Researcher: What surface does this nanobody cover on its target, proteasome assembly chaperone 3 from a Candidatus Bathyarchaeota archaeon?

The target sequence is: MSFLERTQEYKGVLFHLRLLTLENAVIAFFYEGEMKLGTLAVSMPMSVEESVSRSSVLLGGRYMVASRILSERLSAHYRKMSLVSFHSTHPEAEALRIYTGILNDLIQSSN

The starting nanobody is: EVQLVESGGGLVKPGGSLRLSCAASGFTVRGNFLFWFRQAPGKEREFVSAILLEELILYADSVKGRFTISRDNAKNSLYLQMNSLRAEDTAVYYCVTILPRGFRPEIYWGQGTLVTVSS

The two are predicted to dock like this:
């Protein structure tokens, strides 16, 4: 079990990623400022067939698409079930771009 | 079959306490994602608390300091101790887990237990 953290400033706001990797799962919290729970999405690492989506949303909101994207990416990378909490006060596309950059940096530096 | 059965709901006065239980079967609570959600009449379902895997515990800001989530691996059960209850805590409370079903995540919800906080 390990816990990794990354932070990036964008336009005066701190964007955070906290990642917890376990034997059977990976959990990622994407948030601004203080740690908060946002839109929750869960994903599995591989689609059985031509499934359009390998993810489900537990707690929706305006960030459902971004949450699914990040959860599917995490699940594919770690080959584990993933849980993503996506919190932002920014437009979905902008928040997704920032958080994806943070995730990319974290993944590259931890492997 | 996976089942989640909540119990312990009821009528309680403001400032009172209540303990909710969730008996799980068909999977083990140890090492899994366990949640409490609630839904007040006419409102959207909202997050209350979670135990994620072995040690990560989360609370909604509205309940932090008043509610305590816990797990009993031997009894395969999840609990929510609710103290200093308020009228706005009135809701149906749901026990929730996520399990792999083949290659997709399945979300399992209990049937819920009603908590009413009223004078």
């Amino acid at each position: 079990m390990s816990f990794l953290e990354r932070t990036q400033e964008y336009k005066g706001v701190l964007f955070h990623l906290r990642l917890l990797t376990l034997e059977n799962a990976v959990i990622a919290f994407f948030y601004e400022g203080e740690m908060k729970l946002g839109t929750l999405a869960v994903s599995m690492p591989m689609s059985v067939e031509e499934s359009v989506s390998r993810s489900s949303v537990l707690l929706g909101g305006r960030y459902m698409v971004a949450s699914r994207i990040l959860s599917e990416r995490l699940s594919a990378h770690y080959r584990k079930m993933s849980l993503v909490s996506f919190h932002s006060t920014h437009p979905e596309a902008e928040a997704l771009r920032i958080y994806t950059g943070i995730l990319n940096d974290l993944i590259q530096s931890s492997n | 079959e996976v089942q989640l059965v909540e119990s312990g709901g009821g009528l309680v006065k403001p400032g009172g306490s209540l303990r909710l239980s969730c008996a799980a079967s068909g999977f083990t609570v140890r090492g899994n994602f366990l949640f409490w959600f609630r839904q007040a009449p006419g409102k959207e379902r909202e997050f209350v608390s979670a135990i994620l895997l072995e040690e990560l515990i989360l609370y909604a800001d509205s309940v932090k300091g008043r509610f305590t989530i816990s797990r009993d691996n031997a009894k395969n059960s999840l609990y929510l101790q609710m103290n200093s209850l308020r009228a706005e805590d009135t809701a149906v409370y749901y026990c929730v887990t996520i399990l792999p079903r083949g290659f997709r995540p399945e979300i399992y919800w209990g049937q819920g237990t009603l908590v009413t906080v009223s004078s």

Modeller: It covers a largely hydrophobic patch of strands and the loops around them, using all three CDRs and some framework. Every structure and outcome here is computed, and none is measured. Numbering runs sequentially along each chain, with no antibody scheme. Each mutant is compared with the parent sequence, the best design up to that point.

Researcher: What does F33→E do in the binder's CDR1?

Modeller: It gives a large predicted loss. F33 rests on the target's I27, M81 and L83, and with glutamate the binder cannot be placed reliably. Burying a charge among those nonpolar side chains is probably too costly.

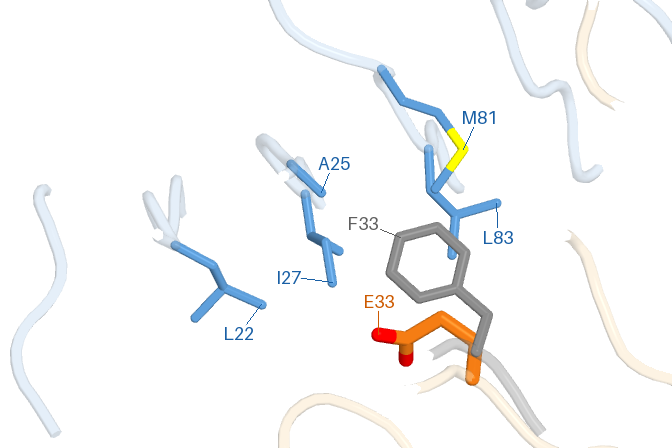
F33→E near target L22, A25, I27, M81 and L83, with the old side chain gray, the new one orange and target residues blue. Only one of the repeated predictions is pictured each time, with dashes for its possible hydrogen bonds; the text counts only contacts that most of the models share.

Researcher: And L52→T, in CDR2?

Modeller: That mutant ranks far lower. L52 shares the target's I27 and L83 with binder F33. Threonine is shorter and partly polar, so it may cover them poorly, though there is no dependable model of its contacts.

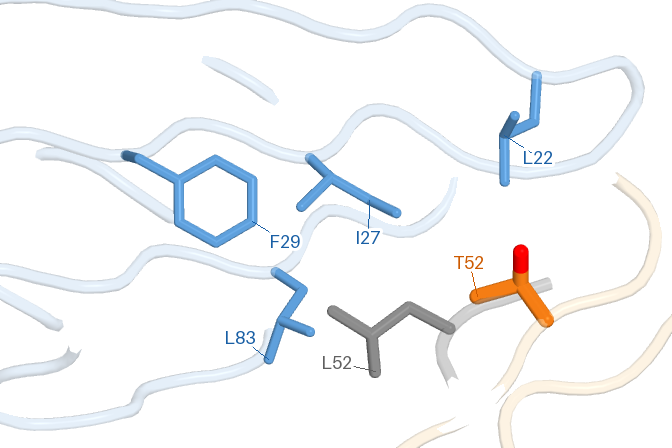
L52→T beside target L22, I27, F29 and L83.

Researcher: How does F33→V fare?

Modeller: It underperforms in silico, and the binder's placement becomes uncertain. Valine is nonpolar, but presumably too small to span the target's I27, M81 and L83 as the ring does.

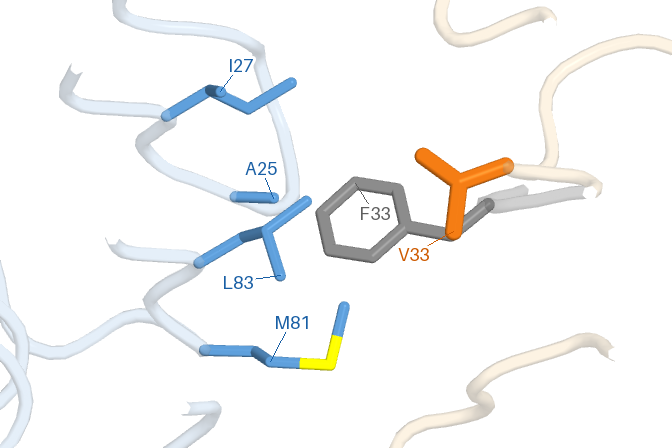
F33→V with target A25, I27, M81 and L83.

Researcher: What about F103→W in CDR3?

Modeller: It is predicted to be harmless, with no gain, so the parent sequence stays. F103 lies against V48 in a target loop, whereas tryptophan only grazes the target's M44, E50 and R54. That particular contact with V48 seems dispensable.

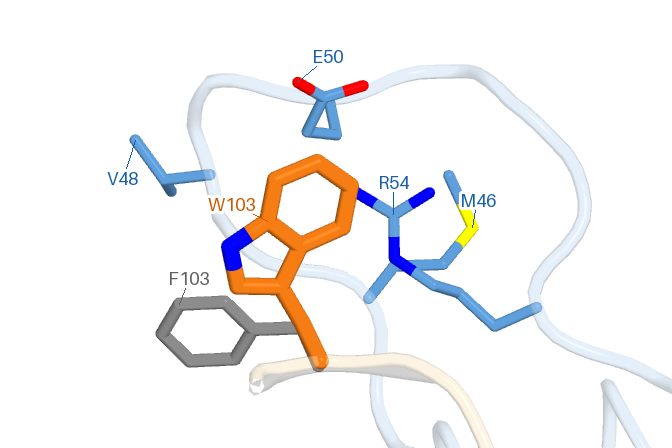
F103→W among target M46, V48, E50 and R54.

Researcher: What comes of G31→D in CDR1?

Modeller: A predicted gain, and D31 enters the parent sequence. Glycine and aspartate both just brush the target's N24. The substitution adds a charge and reduces backbone freedom, but the contacts do not explain the result.

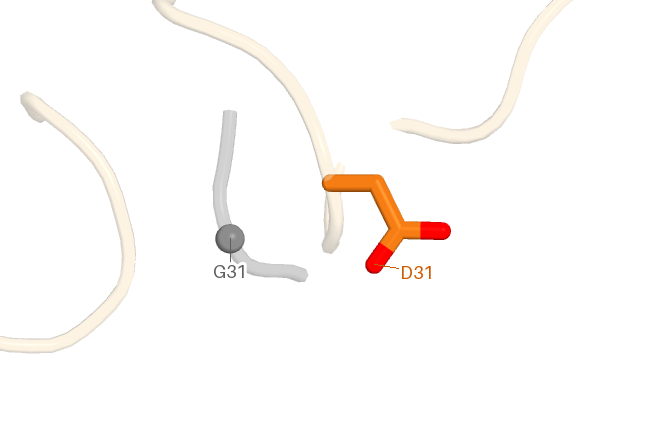
G31→D, with no target residue close enough to be drawn.

Researcher: And I98→V in CDR3?

Modeller: It ranks higher and is carried forward. Valine is one carbon smaller, yet keeps isoleucine's contacts with the target's V42 and L58. Elsewhere, binder F33 gains target A25, binder F103 gains target V52, and binder R104 gains target R54. The smaller side chain may let its neighbours settle closer.

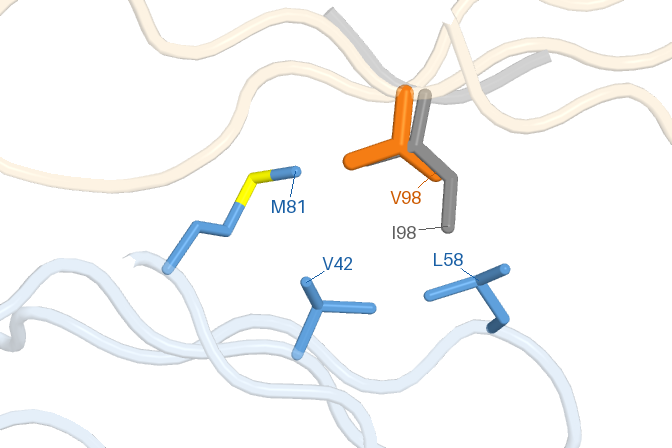
I98→V beside target V42, L58 and M81.

Researcher: What happens with I107→A, further along that loop?

Modeller: The predicted loss is large. I107 sits on the target's strand residues S56 and L58, while alanine scarcely reaches L58. Binder P105 picks up target R54, but binder F103 loses target V52. Isoleucine's bulk probably holds this end of CDR3 against the strand.

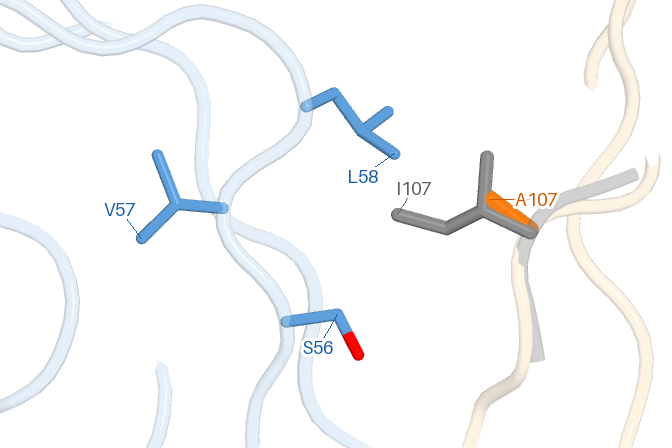
I107→A next to target S56, V57 and L58.

Researcher: How about F103→D?

Modeller: It is predicted to be harmful. The ring's contacts with the target's V48 and V52 give way to a hydrogen bond with the target's S47. That bond apparently does not repay the lost nonpolar contact, perhaps because water already serves aspartate well.

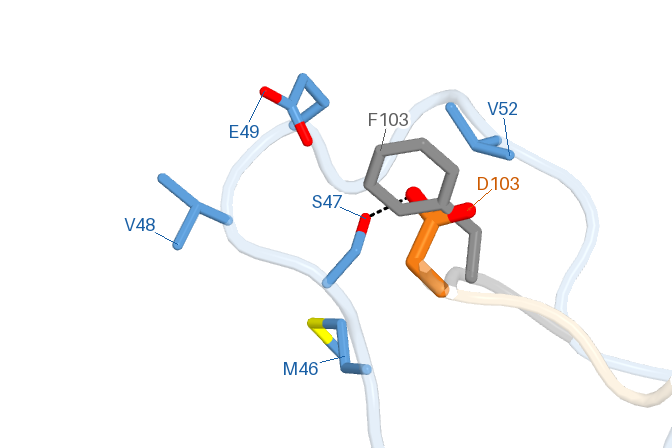
F103→D with target M46, S47, V48, E49 and V52.

Researcher: What does L53→T do in CDR2?

Modeller: It outperforms the parent sequence in silico by a wide margin, so T53 is kept. Both side chains contact the target's L22, but binder V98, P100 and P105 now all reach target M81. Meanwhile binder F33 gives up target A25, and binder P105 gives up target S55. A smaller residue here may allow a shift that seats CDR3 better.

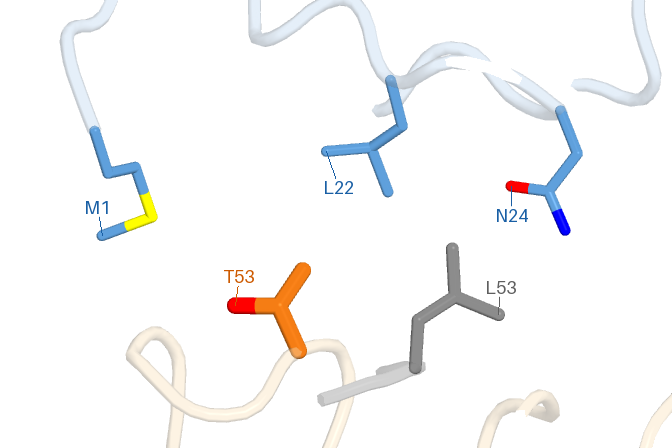
L53→T near target M1, L22 and N24.

Researcher: And F103→G on that background?

Modeller: This mutant ranks lower. Phenylalanine leans on the target's V52, whereas glycine only skims the surrounding loop. Binder R104 and P105 gain contacts, but binder F37 loses target L40, and binder V98 and P100 lose target M81. Removing the side chain probably costs hydrophobic contact and may loosen CDR3.

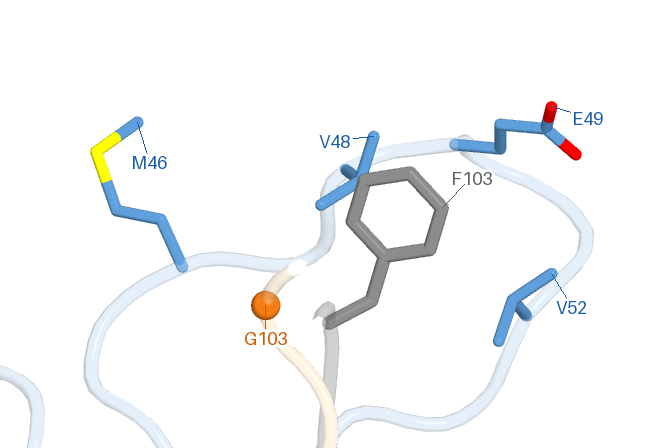
F103→G among target M46, V48, E49 and V52.

Researcher: What about F103→Y?

Modeller: It ranks about level, and F103 stays. Tyrosine keeps the target's V52 and adds V48. The site seems to accommodate the hydroxyl, though the extra contact brings no evident advantage.

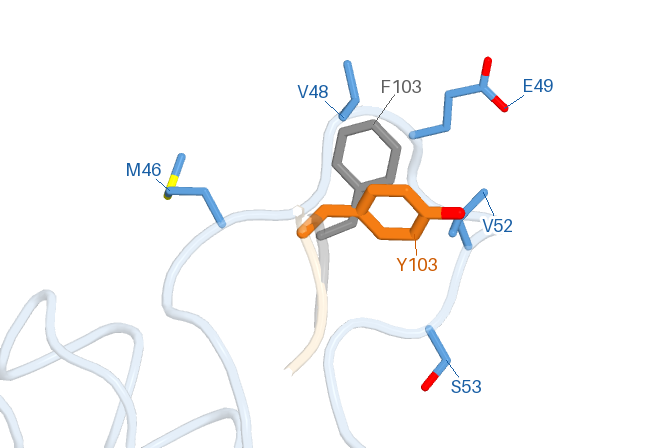
F103→Y beside target M46, V48, E49, V52 and S53.

Researcher: How does the same substitution fare in CDR1, as F33→Y?

Modeller: It is predicted to be very harmful. Tyrosine still meets the target's I27, M81 and L83. However, binder V98 and P105 lose target M81 and binder F37 loses target L40, despite gains at the target's I27 and S55. The hydroxyl probably fits badly in this nonpolar patch and nudges the binder out of position.

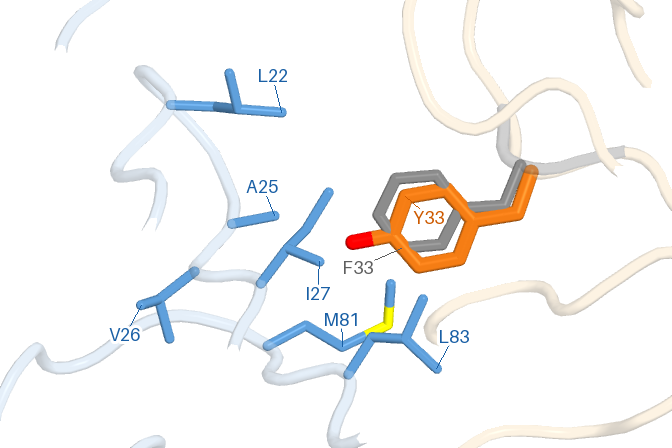
F33→Y with target L22, A25, V26, I27, M81 and L83.

Researcher: What is the result of L52→V?

Modeller: A large predicted loss. Valine retains the target's I27 and L83, but binder F37 parts from target L40, and binder V98 and P100 from target M81. Valine is nonpolar, so polarity alone is unlikely to explain the earlier threonine result. Both are short and branch next to the backbone, which suggests that leucine's reach and shape matter.

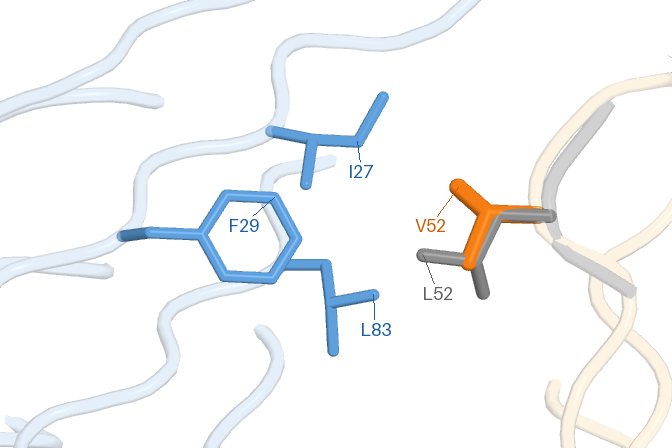
L52→V next to target I27, F29 and L83.

Researcher: And F35→V in CDR1?

Modeller: It underperforms badly in silico. F35 presses on the target's L58, which valine hardly reaches. Binder F33, F37 and V98 also lose the target's I27, L40 and M81 respectively, although binder P105 gains target R54 and S55. The ring probably supports the packing around it as well as making its own contact.

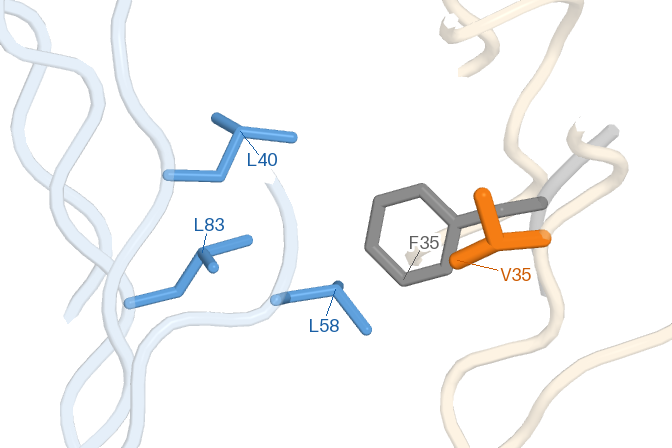
F35→V near target L40, L58 and L83.

Researcher: What does L52→T do now that the parent sequence carries D31, T53 and V98?

Modeller: Again it ranks far lower. Leucine covers the target's I27 and L83, and threonine leaves no trustworthy arrangement of the complex to inspect. The preference for leucine holds in both backgrounds.

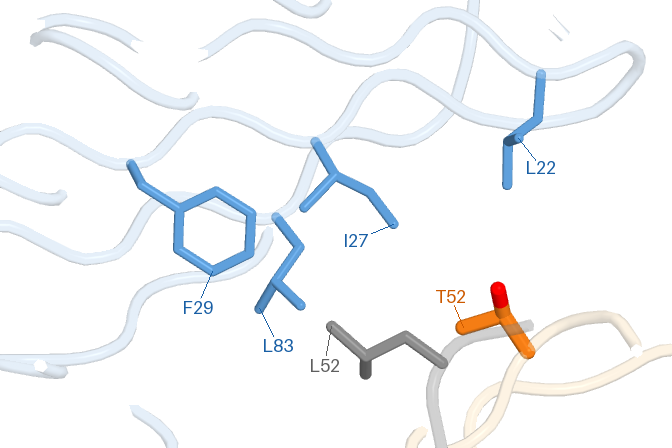
L52→T among target L22, I27, F29 and L83.

Researcher: What about D31→G, which restores the starting residue?

Modeller: The reversal is predicted to be neutral, and D31 stays. Either residue makes only glancing contact with the target's N24. Aspartate's earlier advantage may depend on the background, so it is weak grounds for a rule.

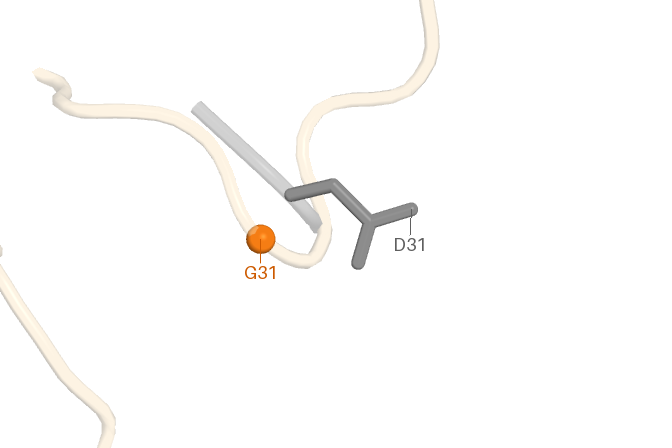
D31→G, with no target residue near enough to appear.

Researcher: How does F103→L compare?

Modeller: There is essentially no predicted change, so the parent sequence keeps F103. Leucine lies against the target's E50 instead of V52, and binder V98 loses target M81. An aromatic ring seems unnecessary here, provided the side chain is sizeable and mostly nonpolar.

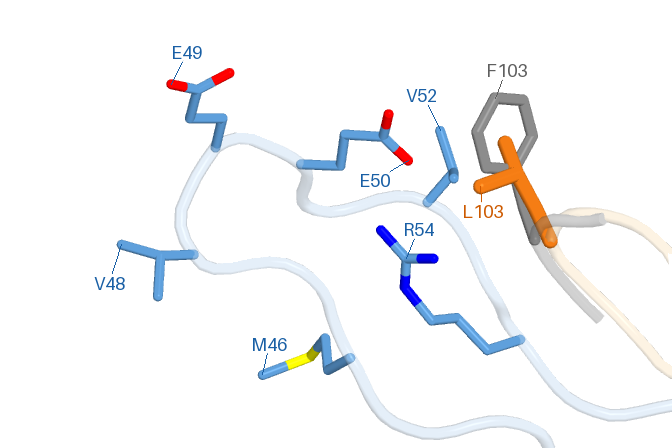
F103→L with target M46, V48, E49, E50, V52 and R54.

Researcher: And at its neighbour, R104→W?

Modeller: That brings a predicted loss. Arginine lies along the target's R54 and S55, and tryptophan keeps only R54. Binder P105 trades target M81 for R54 and S55, while binder F37 loses target L40. A rigid ring may follow this polar stretch less well than arginine's flexible chain.

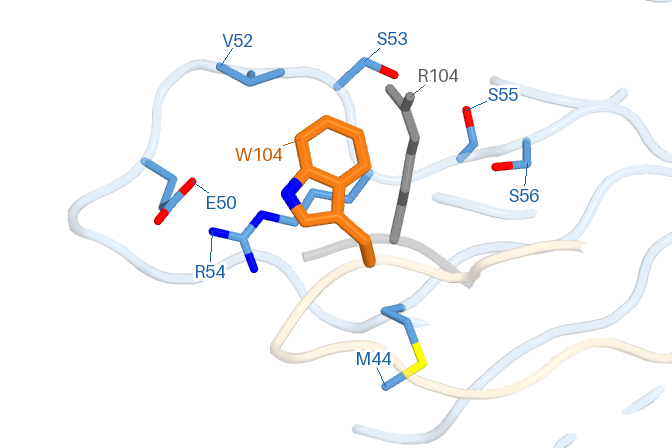
R104→W beside target M44, E50, V52, S53, R54, S55 and S56.

Researcher: Which design ranks highest overall?

Modeller: The one combining G31→D, L53→T and I98→V. It ranks far higher than the start, and its interface is modelled with confidence.

Its sequence is: EVQLVESGGGLVKPGGSLRLSCAASGFTVRDNFLFWFRQAPGKEREFVSAILTEELILYADSVKGRFTISRDNAKNSLYLQMNSLRAEDTAVYYCVTVLPRGFRPEIYWGQGTLVTVSS

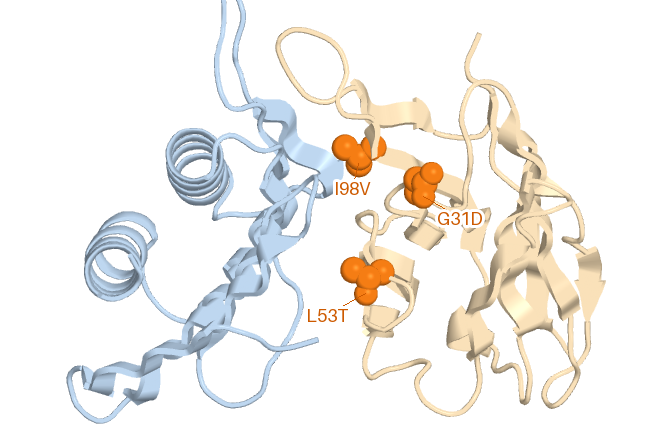
The whole final complex, with the target pale blue, the binder pale orange and the side chains that differ from the start as orange spheres.

Researcher: So what does this target want from a binder?

Modeller: The predictions favor closely fitted nonpolar side chains over its strands. On the binder, that means phenylalanine at 33 and leucine at 52 against target I27 and L83, with phenylalanine at 35 and isoleucine at 107 against target L58. Smaller residues are favored at binder positions 53 and 98, where threonine and valine keep the local contacts while CDR3 gains others.

Against the target's loop, binder position 103 accepts several large hydrophobic side chains, and 104 does better with arginine than tryptophan. Position 31 shows no consistent preference. The predictions argue against a charge or hydroxyl at 33, shorter side chains at 33, 35, 52 or 107, and glycine or aspartate at 103.